# Designing an antibody Fv against a Tsukamurella DUF7352 domain-containing protein

Target: MSRVVWKFTVPVTDRATVLMDAHLLKWLHVESAGPDMLTVWALVRPAADGNARRYVLHVHGTGHTLSERAGRHVGSVSWHGIKTTDLLAGPVAEPIVFVWHVFAETGTELGIGTAA

Starting Fv, numbered sequentially along each chain (heavy H:, light L:; target residues have no prefix): VH: DVQLQESGPSLVKPSQTLSLTCSVTGDSVANNIWSWIRKFPGNRLEYMGYVDDLGDASYNPSLKSRISITRDTSKNQYYLDLNSVTTEDTATYYCANYFGKYWGQGTLVTVSA VL: DIVLTQSPATLSVTPGNSVSLSCRASQSVNNNLHWYQQKSHESPRLLIKYTDILVSGIPSRFRGRGRGTRFRLSINSVETEDFGMYFCQQRDRNPFTFGGGTKLEIK

Backbone model:
């Protein structure tokens, strides 16, 4: 019964789905992977049965209402970018910061290193 | 043991809809995620999409305007519909579970006038 | 789309010798890289999932390695039933894509 850390690229969306042939023990970490993507790490136990399992991350911006199924906070990430705004005098580029707050769906993490 | 079997026409005319059925035994269509994959002449494989355990589908963007993957859990079957076919859609079509542990034997579909 | 480039296109080997097949991704696919075998007139067969996890029922002479953009499939002491096509597939991003394949043939 081996445990391993896997890494996934997921889109920034209020309900990001991750499909894996593994049991999810715990979401460990999240980083930005660009303006609309995240890298997420999970402690998993690979499964032998070949069945896909669906796990959900809830991703919300600051000030947004959390989904009812949003549970444990996994992490928050910032993406620093440039926003171009079209004005009457021409386009204007300015720095922007997005912050995304990532939550594990309730009741889907089995826990680290225990049978129960 | 899980078995998948494709069925449908072997010849389809251009501009028509290609419709295939995958019959599943040994597992429930309702409880798993099921895929369609095709292999073109010249050994190029293309992942077409899947239908998940909630009945929602995900498609290859290159096919999105033309493809539908659906299921009928009471018949334990899932389906491929590909609209507006051309000769470039000539391929062997496979049904498979999501991770490709179980595959059907494949069915050659030729698109020809 | 993520492009998977497999090399060599054809690999000739005498049974009993070992081989290594390459799959390179145009961008990182994490560990979400899988290997399939397809023999003539057969359906594809999953050999390795998630870079290096051997699928149940697949002989232990098959081994996967890699990370990110560079992956290899090794076959230790090739047997006659191993000849055929080998494809890598990424499932990191939609659309899932396959490599162009490596044909393993008898020398």
């Amino acid at each position: 019964m081996s445990r391993v850390v896997w890494k996934f690229t997921v889109p920034v969306t209020d309900r990001a789905t991750v499909l894996m042939d593994a049991h999810l023990l715990k979401w460990l970490h999240v980083e930005s992977a660009g303006p609309d993507m995240l890298t997420v790490w999970a402690l998993v136990r690979p499964a032998a049965d070949g069945n896909a399992r669906r796990y959900v991350l809830h991703v919300h911006g600051t000030g947004h209402t959390l989904s009812e199924r949003a549970g444990r906070h996994v992490g928050s990430v910032s993406w620093h970018g440039i926003k171009t705004t079209d004005l009457l005098a021409g386009p204007v580029a300015e720095p922007i910061v997005f912050v995304w707050h990532v939550f594990a769906e309730t009741g889907t993490e089995l826990g680290i290193g225990t049978a129960a | 043991d899980v078995q998948l079997q494709e069925s449908g026409p072997s010849l389809v005319k251009p501009s028509q809809t290609l419709s295939l059925t995958c019959s599943v035994t040994g597992d429930s269509v309702a409880n798993n995620i099921w895929s369609w994959i095709r292999k073109f002449p010249g050994n190029r494989l293309e992942y077409m999409g899947y239908v998940d355990d909630l009945g929602d589908a995900s498609y290859n963007p290159s096919l999105k305007s033309r493809i539908s993957i659906t299921r009928d859990t009471s018949k334990n079957q899932y389906y491929l519909d590909l609209n507006s076919v051309t000769t470039e859609d000539t391929a062997t079509y496979y049904c498979a579970n999501y991770f490709g542990k179980y595959w059907g034997q494949g069915t050659l579909v030729t698109v020809s006038a | 789309d993520i492009v998977l480039t497999q090399s060599p296109a054809t690999l000739s080997v005498t049974p009993g010798n070992s081989v290594s097949l390459s799959c390179r991704a145009s961008q990182s696919v994490n560990n979400n890289l899988h290997w399939y075998q397809q023999k003539s007139h057969e359906s594809p067969r999953l050999l390795i999932k998630y870079t290096d996890i051997l699928v149940s029922g697949i002989p232990s002479r098959f081994r996967g390695r890699g990370r990110g953009t560079r992956f290899r499939l090794s076959i230790n002491s090739v047997e006659t039933e191993d000849f055929g096509m080998y494809f890598c597939q990424q499932r990191d991003r939609n659309p899932f894509t396959f490599g162009g394949g490596t044909k393993l043939e008898i020398k």

All structures and effects on binding described here are computed, not measured.

## Round 1

H:D53 forms a salt bridge with R54, and H:F99 rests against M20, D21, N51 and A52. H:N32 grazes N51, while L:N31 grazes W6 and K7. Do H:N32Y, H:D53R, H:F99Y and L:N31H together favour or disfavour binding?

They are predicted to disfavour it strongly, and no reliable complex emerges. Repulsion between H:R53 and R54 may contribute.

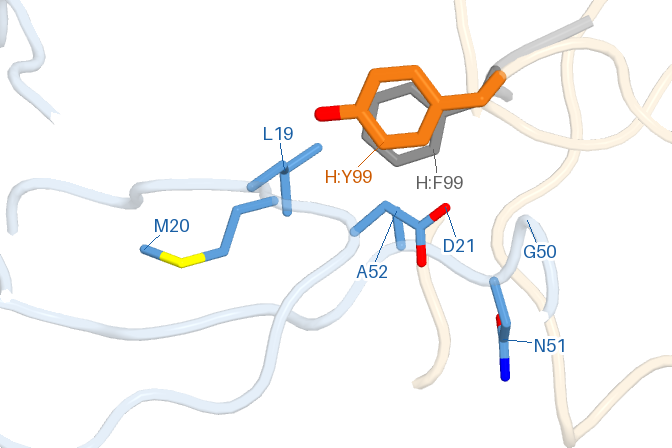
H:F99Y (old side chain gray, new orange) beside target residues (blue) including M20, D21 and A52. The close-ups each come from a single predicted structure, whose polar contacts are dashed; the discussion ignores those that don't recur across predictions.

## Round 2

L:R93 only brushes T9. Which binds more tightly, the L:R93K variant or the starting design?

The starting design, by a wide predicted margin. Lysine also brushes T9, and H:K101 gains a hydrogen bond to the A48 backbone, so the contacts do not explain the drop.

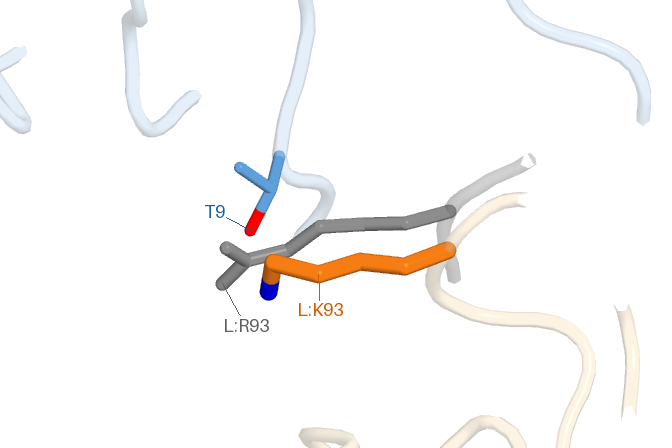
L:R93K beside T9.

## Round 3

H:L54 lies against R54 and L:I53 against W6 and P46, while L:D52 and L:R91 lack steady contacts. Do H:L54Y, L:D52S, L:I53E and L:R91K improve binding?

No, predicted binding stays about the same, and they are not kept. H:Y54 still meets R54, but L:E53 retains only P46. H:F99 replaces H:Y50 against L19, and H:K101 reaches A48 and G50, so gains may offset losses.

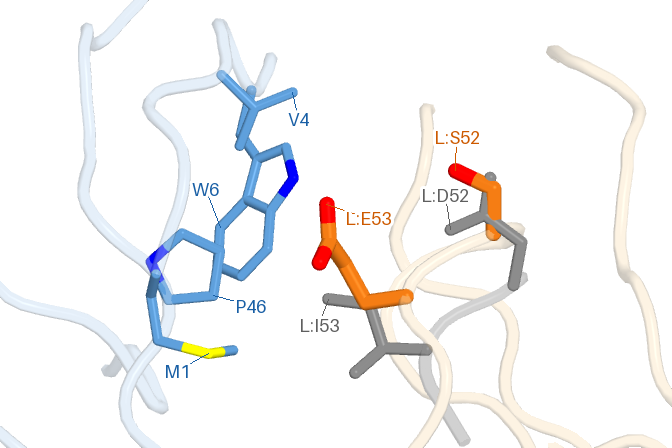
L:I53E and L:D52S with M1, V4, W6 and P46.

## Round 4

H:D53 pairs with R54, H:Y98 covers L19 and A52, and L:R93 brushes T9. Is it true that H:D53Q, H:Y98F and L:R93H would impair recognition?

True, recognition is predicted to suffer. H:F98 keeps the tyrosine's partners and H:D52 now pairs with R54, while L:H93 settles against T9. However, neutral H:Q53 only skims A52 and R54, and H:L54 loses R54, which may account for the decline.

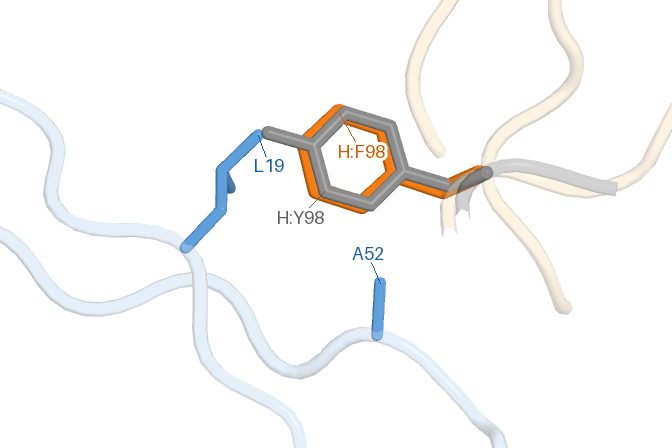
H:Y98F beside L19 and A52.

## Round 5

H:F99 touches M20, D21, N51 and A52, and L:I53 touches W6 and P46. L:Y50 lies against W6 and D21, hydrogen bonding to the D21 backbone. Are H:F99L, L:Y50T and L:I53L favourable or unfavourable?

Unfavourable, in the prediction. H:L99 trades M20 for G50, L:T50 loses D21, and L:L53 loses W6. The smaller replacements for the aromatic rings probably cover this surface less well.

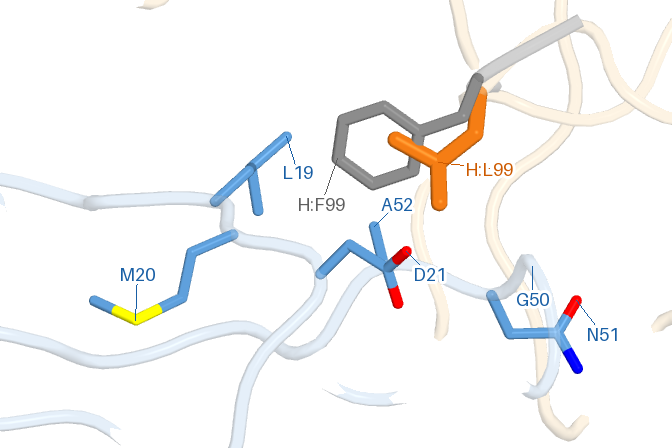
H:F99L near M20, D21, G50, N51 and A52.

## Round 6

H:I33 touches L19 and A52, H:N97 grazes G50, L:Y50 holds W6 and D21, and L:D92 hydrogen bonds to T9. Is binding worse or better with H:I33R, H:N97R, L:Y50D and L:D92K?

Predicted binding is far worse, with no dependable docking. Placing a charge by hydrophobic L19 and an acid by D21 could both be costly.

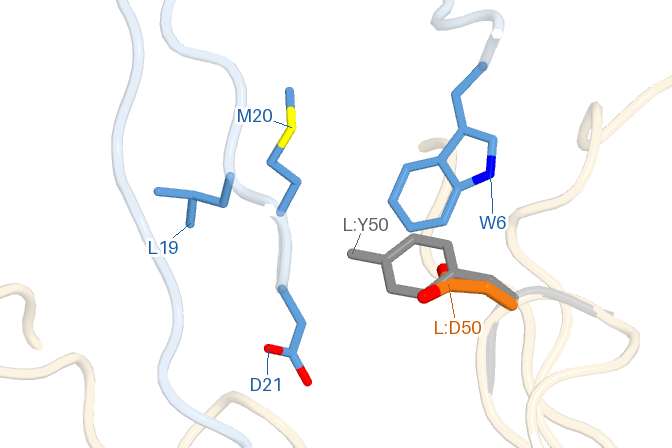
L:Y50D, overlaid on the earlier design's pose, with W6, L19, M20 and D21.

## Round 7

H:D53 supplies a negative charge opposite R54. Does H:D53G favour or disfavour binding?

It disfavours modelled binding. Glycine makes no lasting contact, and H:L54 also loses R54. This lone substitution suggests that the salt bridge helps hold the arginine against the leucine.

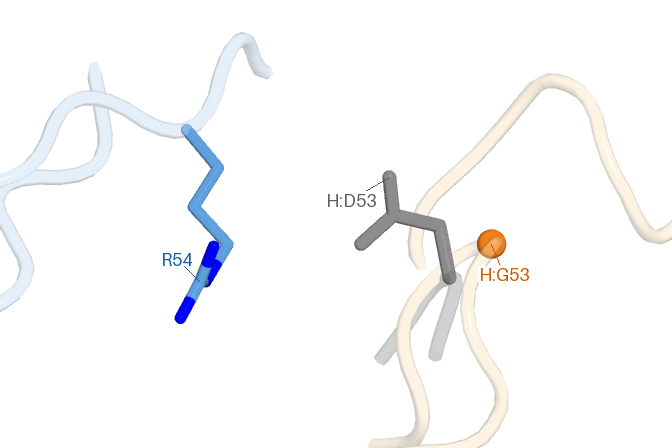
H:D53G beside R54.

## Round 8

H:L54 leans on R54. Which binds more tightly, the H:L54I variant or the best design so far?

Neither; they are predicted to be equivalent, and leucine stays. Isoleucine also leans on R54, so the exact branching appears unimportant.

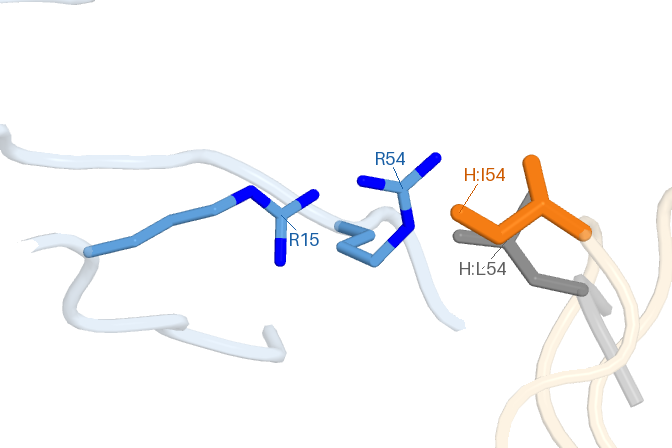
H:L54I with R15 and R54.

## Round 9

H:I33 meets L19 and A52, H:F99 meets M20, D21, N51 and A52, and L:D92 hydrogen bonds to T9. Do H:I33M, H:F99Y and L:D92Y improve binding?

No, computed binding falls sharply, and the pose is uncertain. As in round 1, the added hydroxyl of H:Y99 may fit poorly, though neither round isolates it.

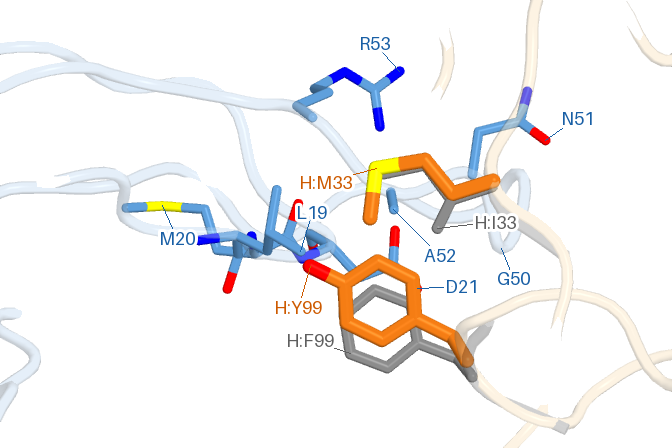
H:F99Y and H:I33M, overlaid on the earlier design's pose, near L19, M20, D21 and A52.

## Round 10

L:R93 sits at the edge of T9. Is it true that L:R93N would impair recognition?

True, according to the prediction. Asparagine grazes M37 instead, a shift too marginal to explain the loss.

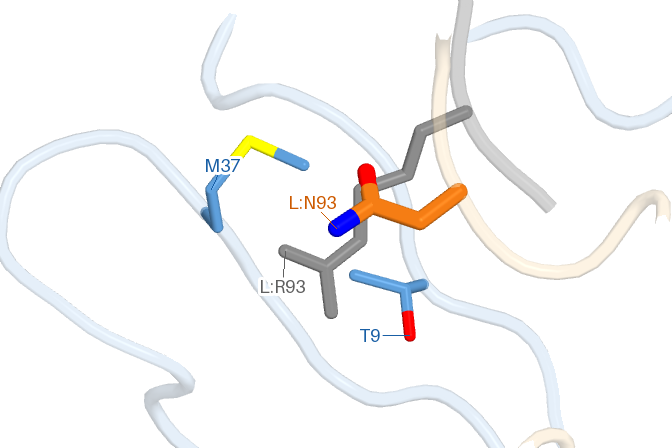
L:R93N with T9 and M37.

## Round 11

H:Y50 touches L19, H:F99 spans M20, D21, N51 and A52, and L:Y50 holds W6 and D21. Are H:Y50F, H:F99Y and L:Y50N favourable or unfavourable?

They are predicted to be very unfavourable, leaving no trustworthy pose. Both H:F99Y and shrinking L:Y50 recur in weaker variants, so either could be responsible.

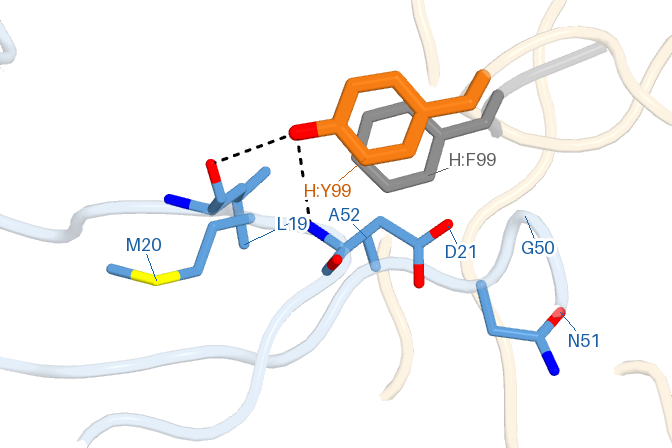
H:F99Y near M20, D21, N51 and A52.

## Round 12

H:I33 sits against L19 and A52. Is binding worse or better with H:I33F?

Predicted binding is better, making this the best design so far. Phenylalanine keeps those partners and probably fills the hydrophobic patch more fully. H:D52 gains a salt bridge with R54 and H:F99 reaches G50, although H:Y50 eases off L19 and L:K49 sits less snugly against D21.

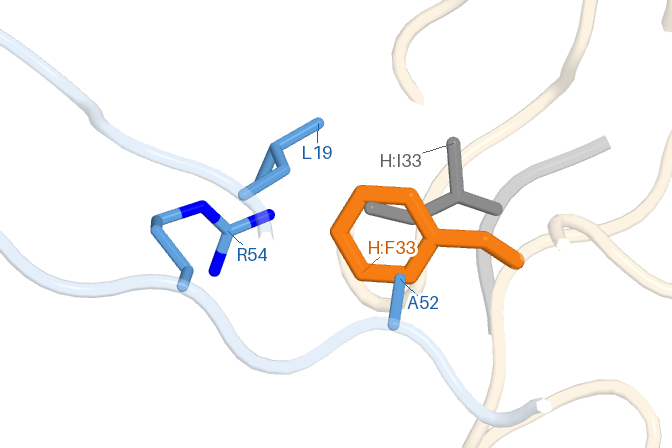
H:I33F with L19, A52 and R54.

## Round 13

H:D53 pairs with R54, while H:Y50 now only grazes L19 and H:Y102 grazes D49. Do H:Y50F, H:D53E and H:Y102H favour or disfavour binding?

They disfavour it in the model. H:E53 preserves the salt bridge, H:F50 closes on L19, and H:H102 has no steady partner. These contacts offer no clear cause.

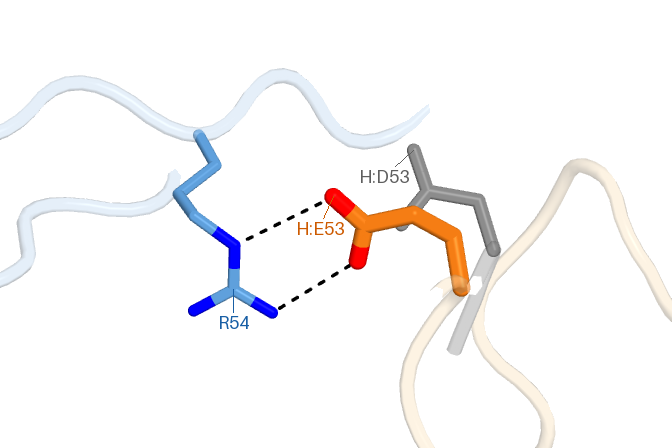
H:D53E beside R54.

## Round 14

H:F33 covers L19 and A52, and L:R93 brushes T9. Framework residue L:K49 forms a salt bridge with D21 and hydrogen bonds to the A47 backbone. Which binds more tightly, the variant with H:F33Y, L:K49R and L:R93K or the best design so far?

The best design so far is predicted to be much tighter; the variant cannot be placed reliably. L:R93K was damaging alone, so the other substitutions need not be at fault.

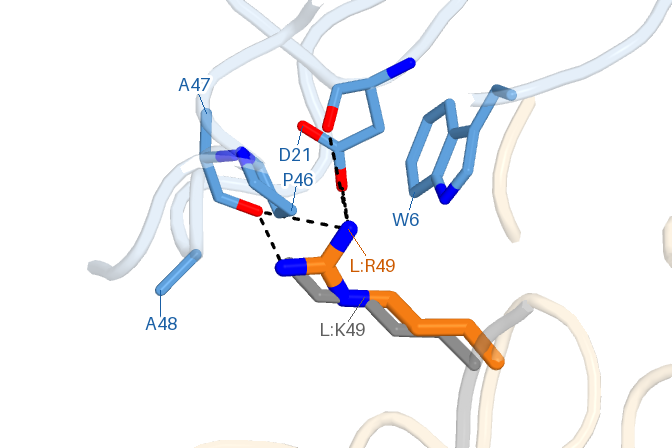
L:K49R near D21, P46 and A47.

## Round 15

H:L54 touches R54, and L:N32 has no steady partner. H:F99 contacts M20, D21, G50, N51 and A52, with a backbone hydrogen bond to G50. Do H:L54Y, H:F99V and L:N32Q improve binding?

Yes, predicted binding rises, and all are carried forward. H:Y54 lies against R54, L:Q32 skims F8, and H:Y50 regains L19, while H:V99 keeps only its packing with D21, G50 and A52. An aromatic ring can suit arginine, but H:L54Y also appeared in neutral round 3, so the credit is uncertain.

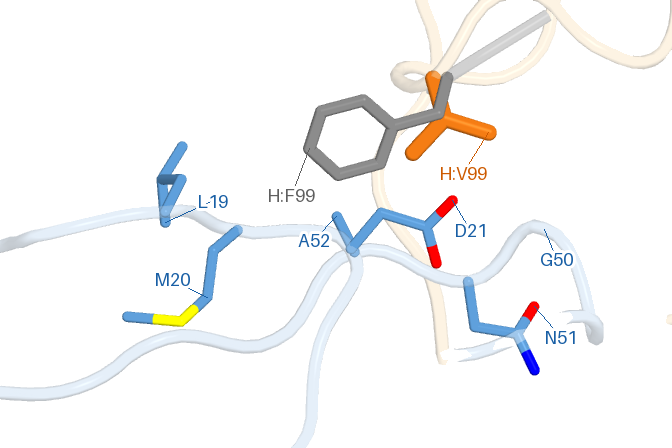
H:F99V near M20, D21, G50 and A52.

## Round 16

H:F33 now meets L19, A52 and R54. L:N30 touches K7 and hydrogen bonds to T9, L:I53 meets W6 and P46, and L:R93 rests on T9. Is it true that H:F33Q, L:N30W, L:I53W and L:R93Y would impair recognition?

True, and the predicted loss is large. L:W53 adds S2 and V4, L:Y93 keeps T9, and L:W30 reaches W41 but gives up the T9 hydrogen bond. H:Q33 retains only L19, and L:Y50 loses its packing against D21. The added bulk apparently cannot compensate for these losses.

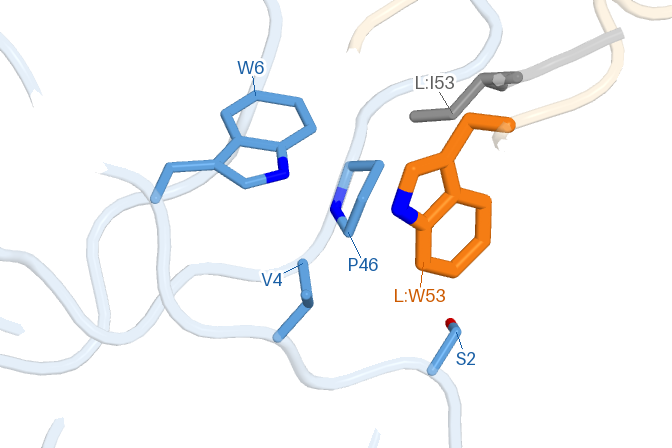
L:I53W with S2, V4, W6 and P46.

## Round 17

H:V99 touches D21, G50 and A52, whereas L:V55, L:R91 and L:F96 make no lasting target contact. Are H:V99F, L:V55E, L:R91L and L:F96P favourable or unfavourable?

Favourable, by prediction, and all are kept. The restored H:F99 spans L19, M20, D21 and A52. H:K101 settles against D49 and G50 and L:Q32 against F8, while H:Y50 loses L19. The ring may fill this site better, and the light-chain substitutions, still away from the target, may reshape the loops; their effects cannot be separated.

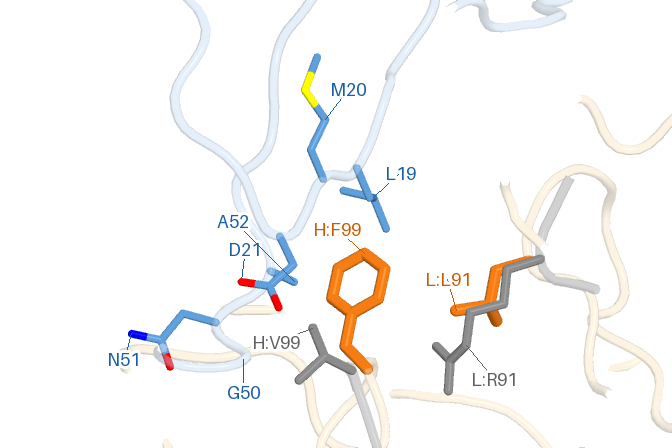
H:V99F and L:R91L near L19, M20, D21 and A52.

## Which design comes out best?

The round 17 design does, with a confidently modelled interface and far better predicted binding than the start. It carries H:I33F, H:L54Y, L:N32Q, L:V55E, L:R91L and L:F96P.

Final sequence: VH: DVQLQESGPSLVKPSQTLSLTCSVTGDSVANNFWSWIRKFPGNRLEYMGYVDDYGDASYNPSLKSRISITRDTSKNQYYLDLNSVTTEDTATYYCANYFGKYWGQGTLVTVSA VL: DIVLTQSPATLSVTPGNSVSLSCRASQSVNNQLHWYQQKSHESPRLLIKYTDILESGIPSRFRGRGRGTRFRLSINSVETEDFGMYFCQQLDRNPPTFGGGTKLEIK

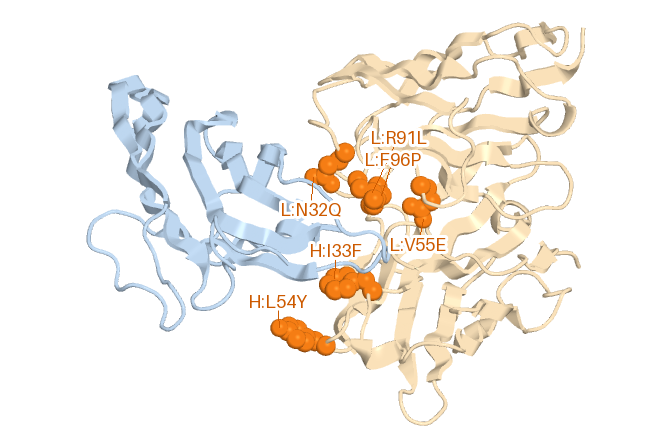
The final complex, with the target pale blue, the binder pale orange and side chains that differ from the start as orange spheres.

## What does this target want from a binder?

The predictions favour aromatic cover over L19 and A52 from H:F33, H:Y98 and H:F99, with H:I33F the only gain shown in isolation. Around R54 they favour the acids H:D52 and H:D53 beside a substantial side chain such as H:Y54.

On the light chain, they favour keeping aromatic L:Y50 against W6 and D21, positive L:K49 at D21 and the A47 backbone, and polar L:N30 at T9. Arginine is preferred at L:93, although its contacts do not reveal why.

The clearest things to avoid are removing the H:D53 side chain and replacing L:R93 with lysine or asparagine. Tyrosine at H:99, polar or charged residues at H:33, and smaller residues at L:50 also accompany weaker predicted binding, though only ever alongside other substitutions.